Designing an antibody Fv against a DUF2508 family protein

A tyrosine stood out on the helical face of this target, a DUF2508 family protein from Eubacteriales. The starting antibody met it with an isoleucine, an arginine and a hydrogen-bonding aspartate. All structures and binding effects described here were computed, and none was measured.

Target sequence: MKIKDAAPVQDSRKQQLLEDIARTKSALDRAYSNFENVIDPDLIDSSIYELQSIQMRYRFLLRQASLLEESS

Starting Fv: VH: EVQLQQSGAELVKAGASVKLSCPASGLRIAIDMMHWVKQRPEQGLEWIGRILPGRGTTKFDPKFQGKATITADTSSNTAYLQLSSLTSEDTAVYYCAREGFYYFDYWGQGTTLTVSS VL: DIQMTQSSSSFSVSLGDRVTITCKATEDIGNILAWYQQKPGSAPRLLISGAFFRATGVPSRFSGSGSGKDYTLSITSLQTEDVATYYCQQMESLPATFGGGTKLEIK

Modelled complex:
């Protein structure tokens, strides 16, 4: 019998982290699409803040992934 | 389709200035980080700096402070790189690039600058 | 500034080989690392972001690994179209910096 997804606690954390990274990249794609036609300066600035927020979450998740790799 | 269609090759005399352009289509530069990268033969890739066109804010590698100016025009969706006081060390290919998440996912085709004496 | 070192400037390789290109940072860059492929006369092309995520359209024979200061690009089953120069790049902090490049040549 082959067990493909038998995961200790550490493997589950890594899998959740990879899923969070994937969702964050999808959120970026949606944000770019939502802002495609914005021309008002305040809305452009709002769009920049939203994109930067998504980018910072992505950076955080990449660093968490790096820390898991180092501890295993 | 995203395209960064850089301006054509330039031949410019030492001591002069040049302004290179990077018109974009298929993306809005106003909300993106737009970067410039220099490449000389045998010396690889050097980051020059970036602009966030919607705010007009820039950052530069200290090596290019005073040499490079980066601007953008959001109405024409175009980023610019100006190089001043040109020397033979400025002879290179210059790329514009869009930053995704801490990487460059779209690159222009490059503009070759040749500085003559 | 964070410096990026690729220890080999070139490799002579055979079709079908597995090739490993290394990249070392002077500081921990937290997986904020990309790999690019560049063919003569062309702009660089993104292969890998976040140390290990393949970009859209990049064949599965390309993979990235590593953490901290030490990162690796692997190419399995080398193809003729893989003849190029490969660069790593960090953006953990500005200025963004690139490795010196590793050129692959088919022998």
């Amino acid at each position: 019998m082959k067990i493909k997804d038998a995961a200790p606690v550490q493997d589950s954390r890594k899998q959740q982290l990879l899923e969070d990274i994937a969702r964050t990249k999808s959120a970026l794609d949606r944000a770019y699409s939502n802002f495609e036609n914005v021309i008002d300066p305040d809305l452009i600035d709002s769009s920049i803040y939203e994109l930067q927020s998504i980018q910072m979450r992505y950076r955080f998740l990449l660093r968490q992934a790096s820390l898991l790799e180092e501890s295993s | 389709e995203v395209q960064l269609q850089q301006s054509g090759a330039e031949l410019v005399k030492a001591g002069a200035s040049v302004k290179l352009s990077c018109p974009a289509s298929g993306l809005r530069i106003a909300i993106d980080m737009m970067h410039w990268v220099k490449q000389r033969p045998e010396q690889g890739l050097e980051w020059i700096g970036r602009i966030l066109p919607g705010r007009g804010t820039t950052k530069f590698d200290p090596k290019f402070q005073g040499k490079a100016t980066i601007t953008a025009d959001t109405s024409s969706n175009t980023a610019y790189l100006q190089l001043s006081s040109l020397t033979s060390e400025d002879t290179a290919v210059y790329y514009c690039a869009r930053e995704g998440f801490y990487y460059f996912d779209y690159w222009g085709q490059g503009t070759t600058l040749t500085v003559s004496s | 500034d964070i410096q990026m070192t690729q220890s080999s400037s070139s490799f002579s390789v055979s079709l079908g080989d597995r090739v490993t290109i290394t990249c070392k940072a002077t500081e921990d860059i937290g997986n904020i690392l990309a790999w690019y492929q560049q063919k003569p006369g062309s702009a660089p092309r993104l292969l890998i972001s976040g140390a290990f995520f393949r970009a859209t359209g990049v064949p599965s024979r390309f993979s990235g690994s590593g953490s901290g200061k030490d990162y690796t690009l692997s190419i399995t089953s080398l193809q003729t179209e893989d003849v190029a120069t490969y660069y790593c790049q960090q953006m953990e902090s500005l200025p963004a910096t690139f490795g010196g490049g590793t050129k692959l040549e088919i022998k």

HC and LC mark the binder's heavy and light chains, and residues without a prefix belong to the target. Numbering runs sequentially along each chain.

The first mutant combined HC Y102F in CDR-H3 with LC F53L in CDR-L2, leaving a stronger predicted binder that became the running best. HC F102 kept the tyrosine's contacts with Q55 and R59 and added M56 and Y58, perhaps settling in better without the hydroxyl. LC L53 touched Y58 where the phenylalanine had touched I21. Either replacement could have supplied the gain.

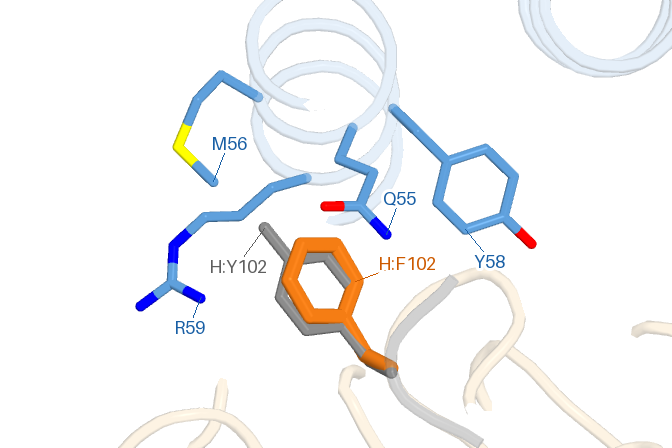
HC Y102F beside Q55, M56, Y58 and R59, with the old side chain gray, the new one orange and target residues blue. Each close-up shows one of several predicted models, with close polar atoms joined by dashes; some don't hold up in repeat predictions, and the text doesn't count them.

With LC E92D in CDR-L3, the complex was predicted to form about as readily, and the running best stood. The shorter acid kept the backbone hydrogen bond and salt bridge to R59 and also paired with R63, without evident benefit.

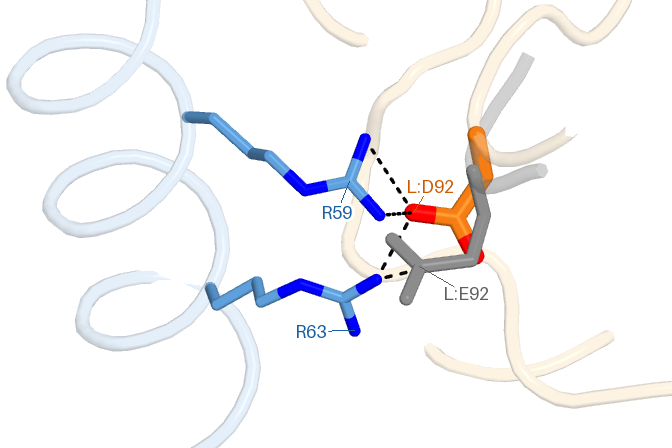
LC E92D with target R59 and R63.

Following LC N31D in CDR-L1, predicted binding was severely impaired. The asparagine had rested against L62 and S66, and the mutant could not be placed reliably on the target. A charge beside the nonpolar L62 may have been costly.

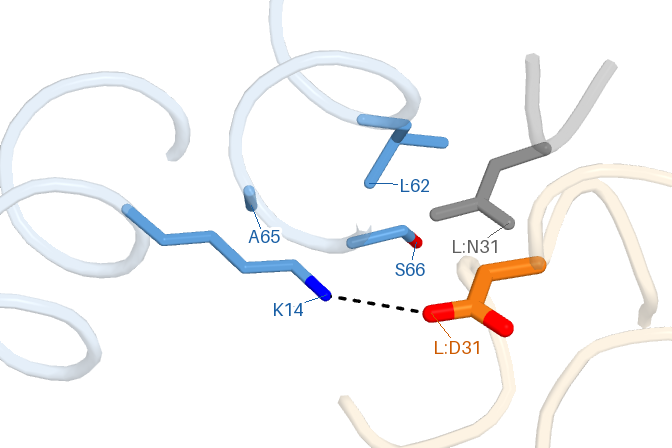
LC N31D near target K14, L62, A65 and S66.

HC F101L in CDR-H3 made the Fv a stronger predicted binder and was kept. The phenylalanine had touched T24, K25, L28, I54, Q55 and Y58, of which leucine retained L28, Q55 and Y58, while HC E99 regained a hydrogen bond to Q55. The smaller side chain may simply have fitted more comfortably.

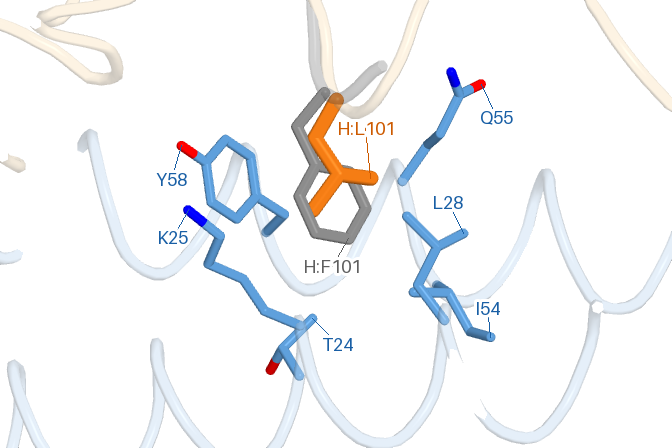
HC F101L among target T24, K25, L28, I54, Q55 and Y58.

When the binder took HC D32N in CDR-H1, the complex was expected to form about as readily, so the aspartate stayed. Both side chains hydrogen-bonded to the target's Y32, and the amide also packed against it, suggesting that this contact needed no charge.

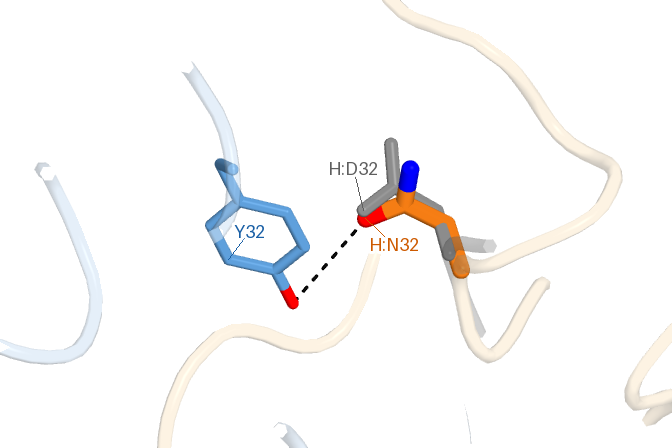
HC D32N beside target Y32.

After HC A30Y in CDR-H1 and HC R55I in CDR-H2, computed binding was far worse, with no trustworthy model of the complex. The alanine had grazed I44 and I48, while the arginine had paired with D45 and lain along I48 and Y49. Crowding by the tyrosine, loss of the salt bridge, or both could have been responsible.

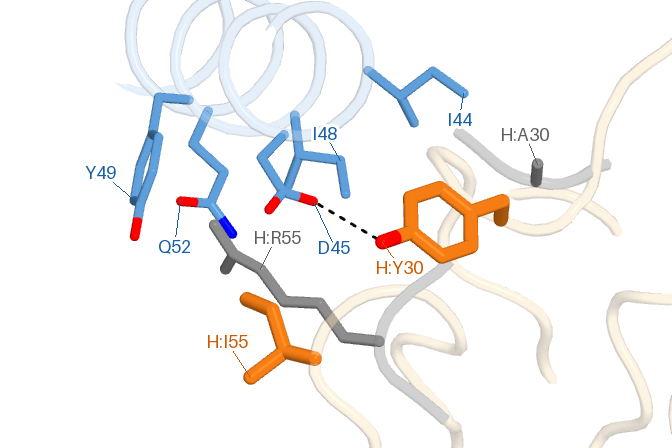
HC R55I and HC A30Y near target I44, D45, I48 and Y49.

HC G100Y in CDR-H3 yielded a stronger predicted binder and the new running best. Glycine had only brushed Q55, whereas tyrosine lay against K25, L28 and Y32 and hydrogen-bonded to D29. Covering that surface apparently outweighed losing the HC E99 bond to Q55 and the LC L53 contact with Y58.

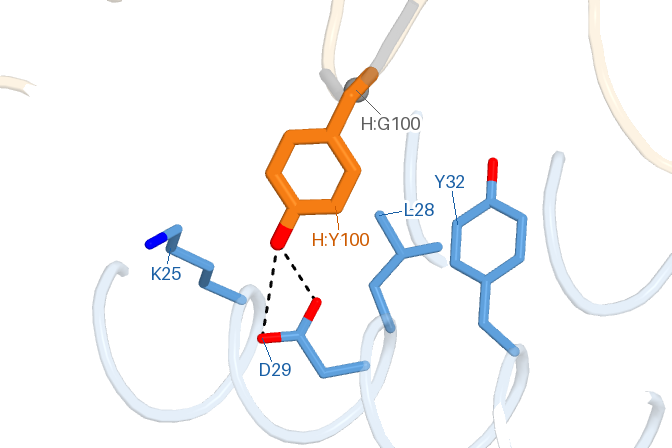
HC G100Y with target K25, L28, D29 and Y32.

With HC Y100F, the complex was predicted to form less readily, so tyrosine stayed. The ring still met K25, L28 and Y32, but the hydrogen bond to D29 was gone. Since only the hydroxyl differed, that bond probably contributed to the tyrosine's advantage.

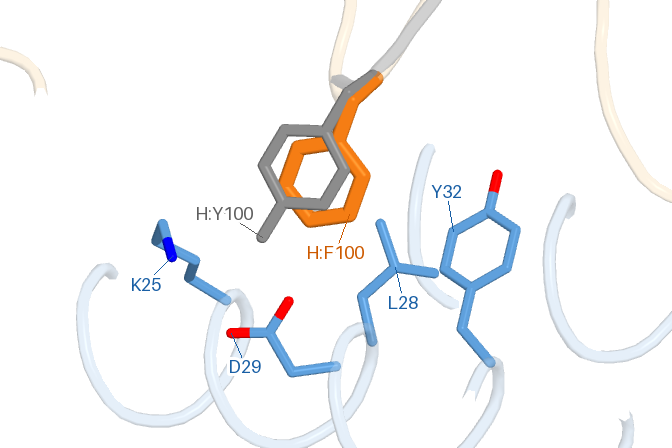
HC Y100F with target K25, L28, D29 and Y32.

Following HC R98E and HC F102G, both in CDR-H3, modelled binding was impaired. HC position 98 only skimmed Y32 with either charge, while glycine gave up the ring's packing against Q55, M56, Y58 and R59. That loss seemed the likelier cause, although the charge reversal was not tested separately.

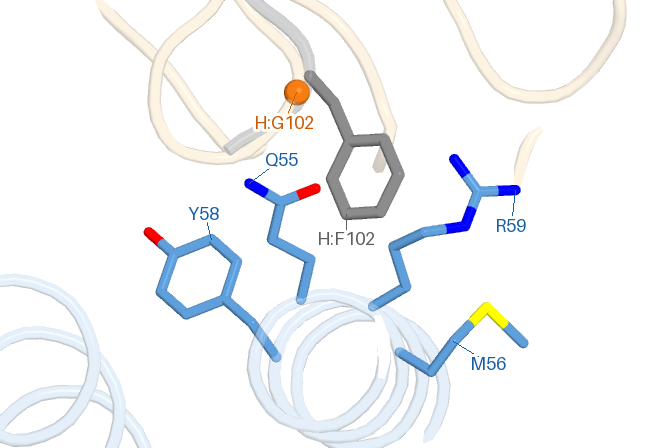
HC F102G beside target Q55, M56, Y58 and R59.

HC I31Q and LC I32W, in the first CDR of each chain, left a far weaker predicted binder whose position on the target was uncertain. HC I31 had contacted Y32 and L51, and LC I32 had contacted R59 and L62. A polar amide might have suited the former patch poorly, or tryptophan might have overfilled the latter.

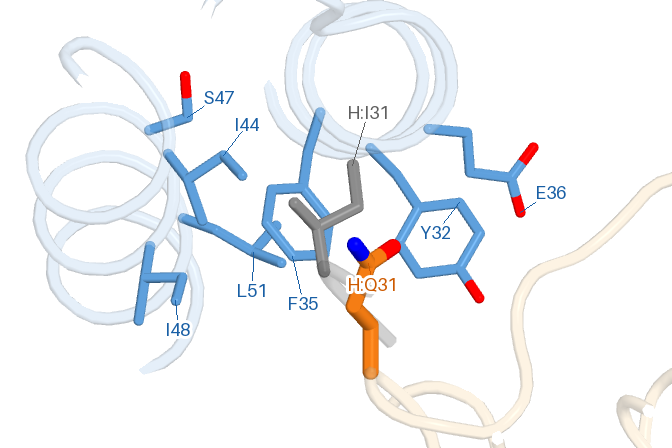
HC I31Q among target residues including Y32, F35, I48 and L51.

With HC D32T and the CDR-L1 replacement LC D28E, the complex was expected to form about as readily, and neither was kept. Threonine lost the hydrogen bond to Y32, and the longer LC acid still sat near the like charge of E70.

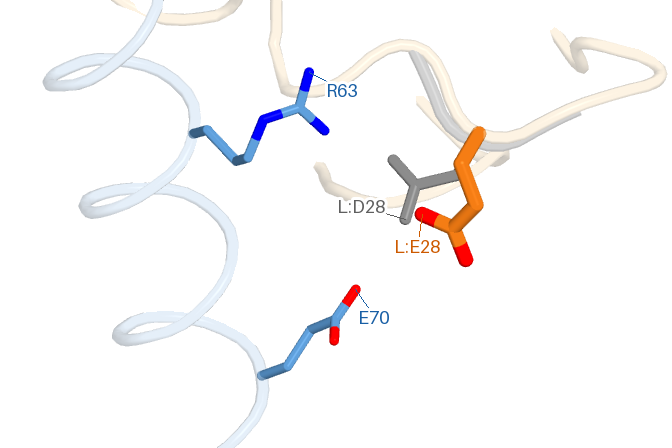
LC D28E near target R63 and E70.

After HC R55Y and HC F102Y, the complex showed poorer predicted binding. HC Y55 offered D45 a hydrogen bond in place of a salt bridge and no longer touched Y49. HC Y102 bonded to the Q55 backbone but lost M56 and Y58, and LC E92 lost a salt bridge to R63. The new hydrogen bonds apparently did not repay these losses.

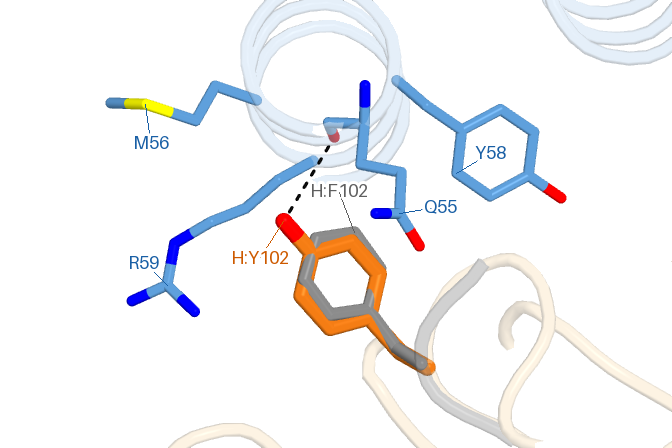
HC F102Y beside target Q55, M56, Y58 and R59.

HC L101I left an about equally good predicted binder, and leucine stayed. Isoleucine held on to L28 and Y58 while dropping K25 and Q55, which suggested that the hydrophobic contacts mattered most here.

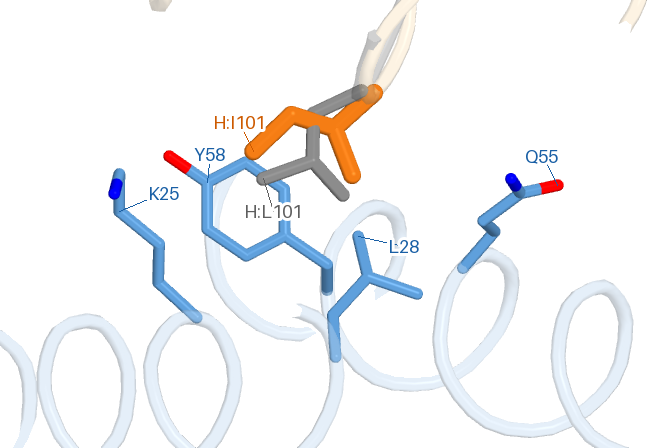
HC L101I with target K25, L28, Q55 and Y58.

With LC G50L in CDR-L2, the complex was predicted to form much less readily. Glycine had scarcely reached L62, and leucine packed against both Y58 and L62. However, HC F102 lost Y58, LC N31 lost L62 and LC F52 lost L18, as though the added bulk had displaced its neighbours.

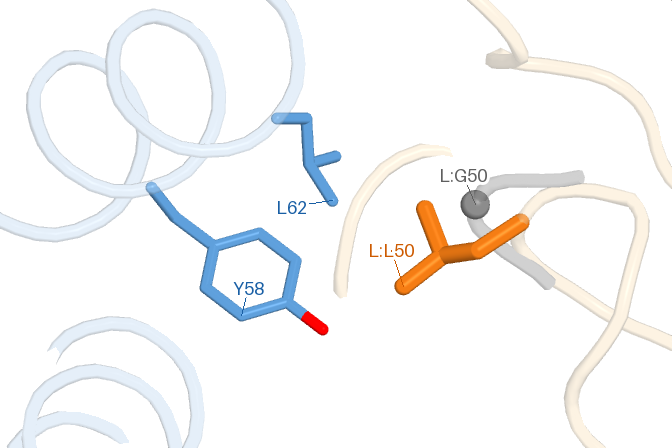
LC G50L beside target Y58 and L62.

Following LC G50P, computed binding was also impaired, though less severely. Proline touched L62, but LC N31 lost that residue and LC F52 lost A65. The position seemed to need glycine's small size or backbone freedom.

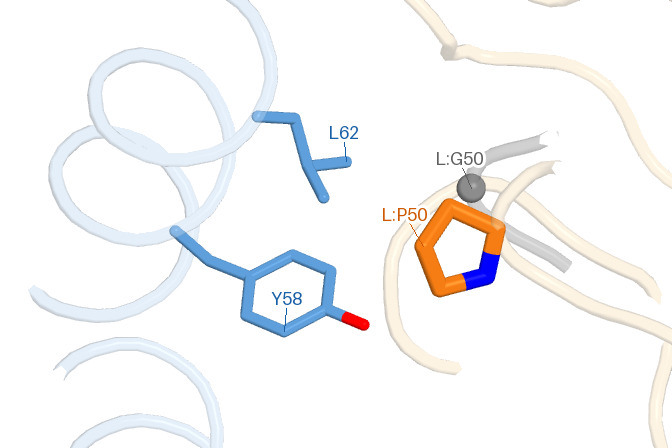
LC G50P beside target Y58 and L62.

HC M33Y in CDR-H1 with HC Y103A in CDR-H3 produced a stronger predicted binder, and both were carried forward. The methionine had made no lasting target contact, whereas HC Y33 hydrogen-bonded to Q52. The alanine gave up only a glancing touch on K25. Elsewhere, HC R28 packed against F35, HC D32 packed against Y32, and the LC G68 backbone bonded to S66. The Q52 bond plausibly helped, but neither replacement was tried alone.

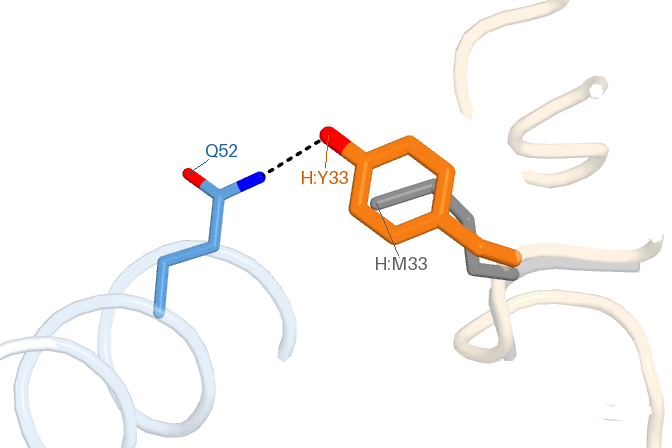
HC M33Y with target Q52.

With HC G54R in CDR-H2 and HC F102A, the complex was expected to form about as readily, so the running best stood. Where glycine had grazed I48, arginine covered P41, I44 and I48, bonded to the P41 backbone and paired with D45. Alanine reduced the phenylalanine's broad packing to a faint contact with R59. A gain and a loss may have cancelled.

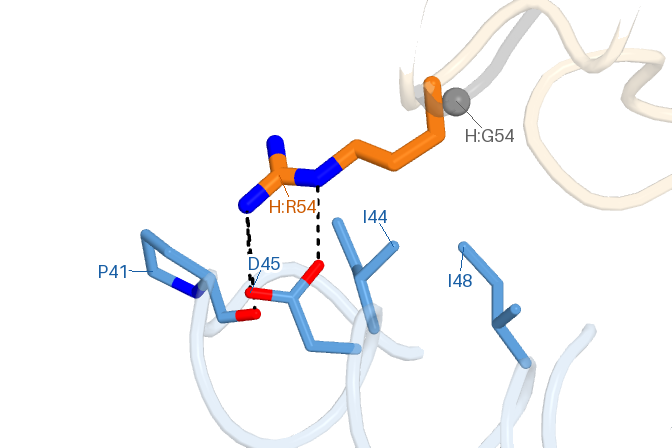
HC G54R near target P41, I44, D45 and I48.

The best design overall carried HC M33Y, HC G100Y, HC F101L, HC Y102F, HC Y103A and LC F53L. It was predicted to bind far better than the starting Fv, with a confidently modelled interface.

Final Fv: VH: EVQLQQSGAELVKAGASVKLSCPASGLRIAIDYMHWVKQRPEQGLEWIGRILPGRGTTKFDPKFQGKATITADTSSNTAYLQLSSLTSEDTAVYYCAREYLFAFDYWGQGTTLTVSS VL: DIQMTQSSSSFSVSLGDRVTITCKATEDIGNILAWYQQKPGSAPRLLISGAFLRATGVPSRFSGSGSGKDYTLSITSLQTEDVATYYCQQMESLPATFGGGTKLEIK

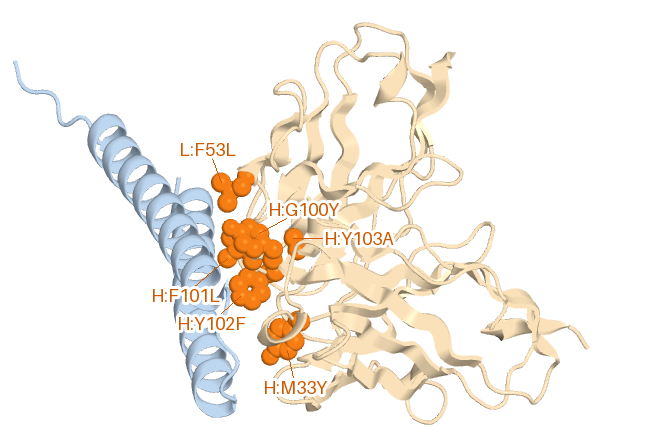
The final complex, with the target pale blue, the binder pale orange and side chains that differ from the start as orange spheres.

Against this target, the predictions most clearly favored tyrosine at HC 100, covering L28 and Y32 while bonding to D29, and leucine or isoleucine at HC 101 against L28 and Y58. On the weaker evidence of paired replacements, they favored phenylalanine at HC 102 against M56 and Y58, tyrosine at HC 33 facing Q52, arginine at HC 55 opposite D45, and isoleucines at HC 31 and LC 32. Either acid served at LC 92 beside R59 and R63, and HC 32 tolerated a neutral polar residue.

The predictions disfavored a negative charge at LC 31, leucine or proline in place of LC G50, and removal of the HC Y100 hydroxyl. Added bulk was favored where it appeared to fill open surface, and disfavored where it cost neighbouring residues their hold around Y58 and L62.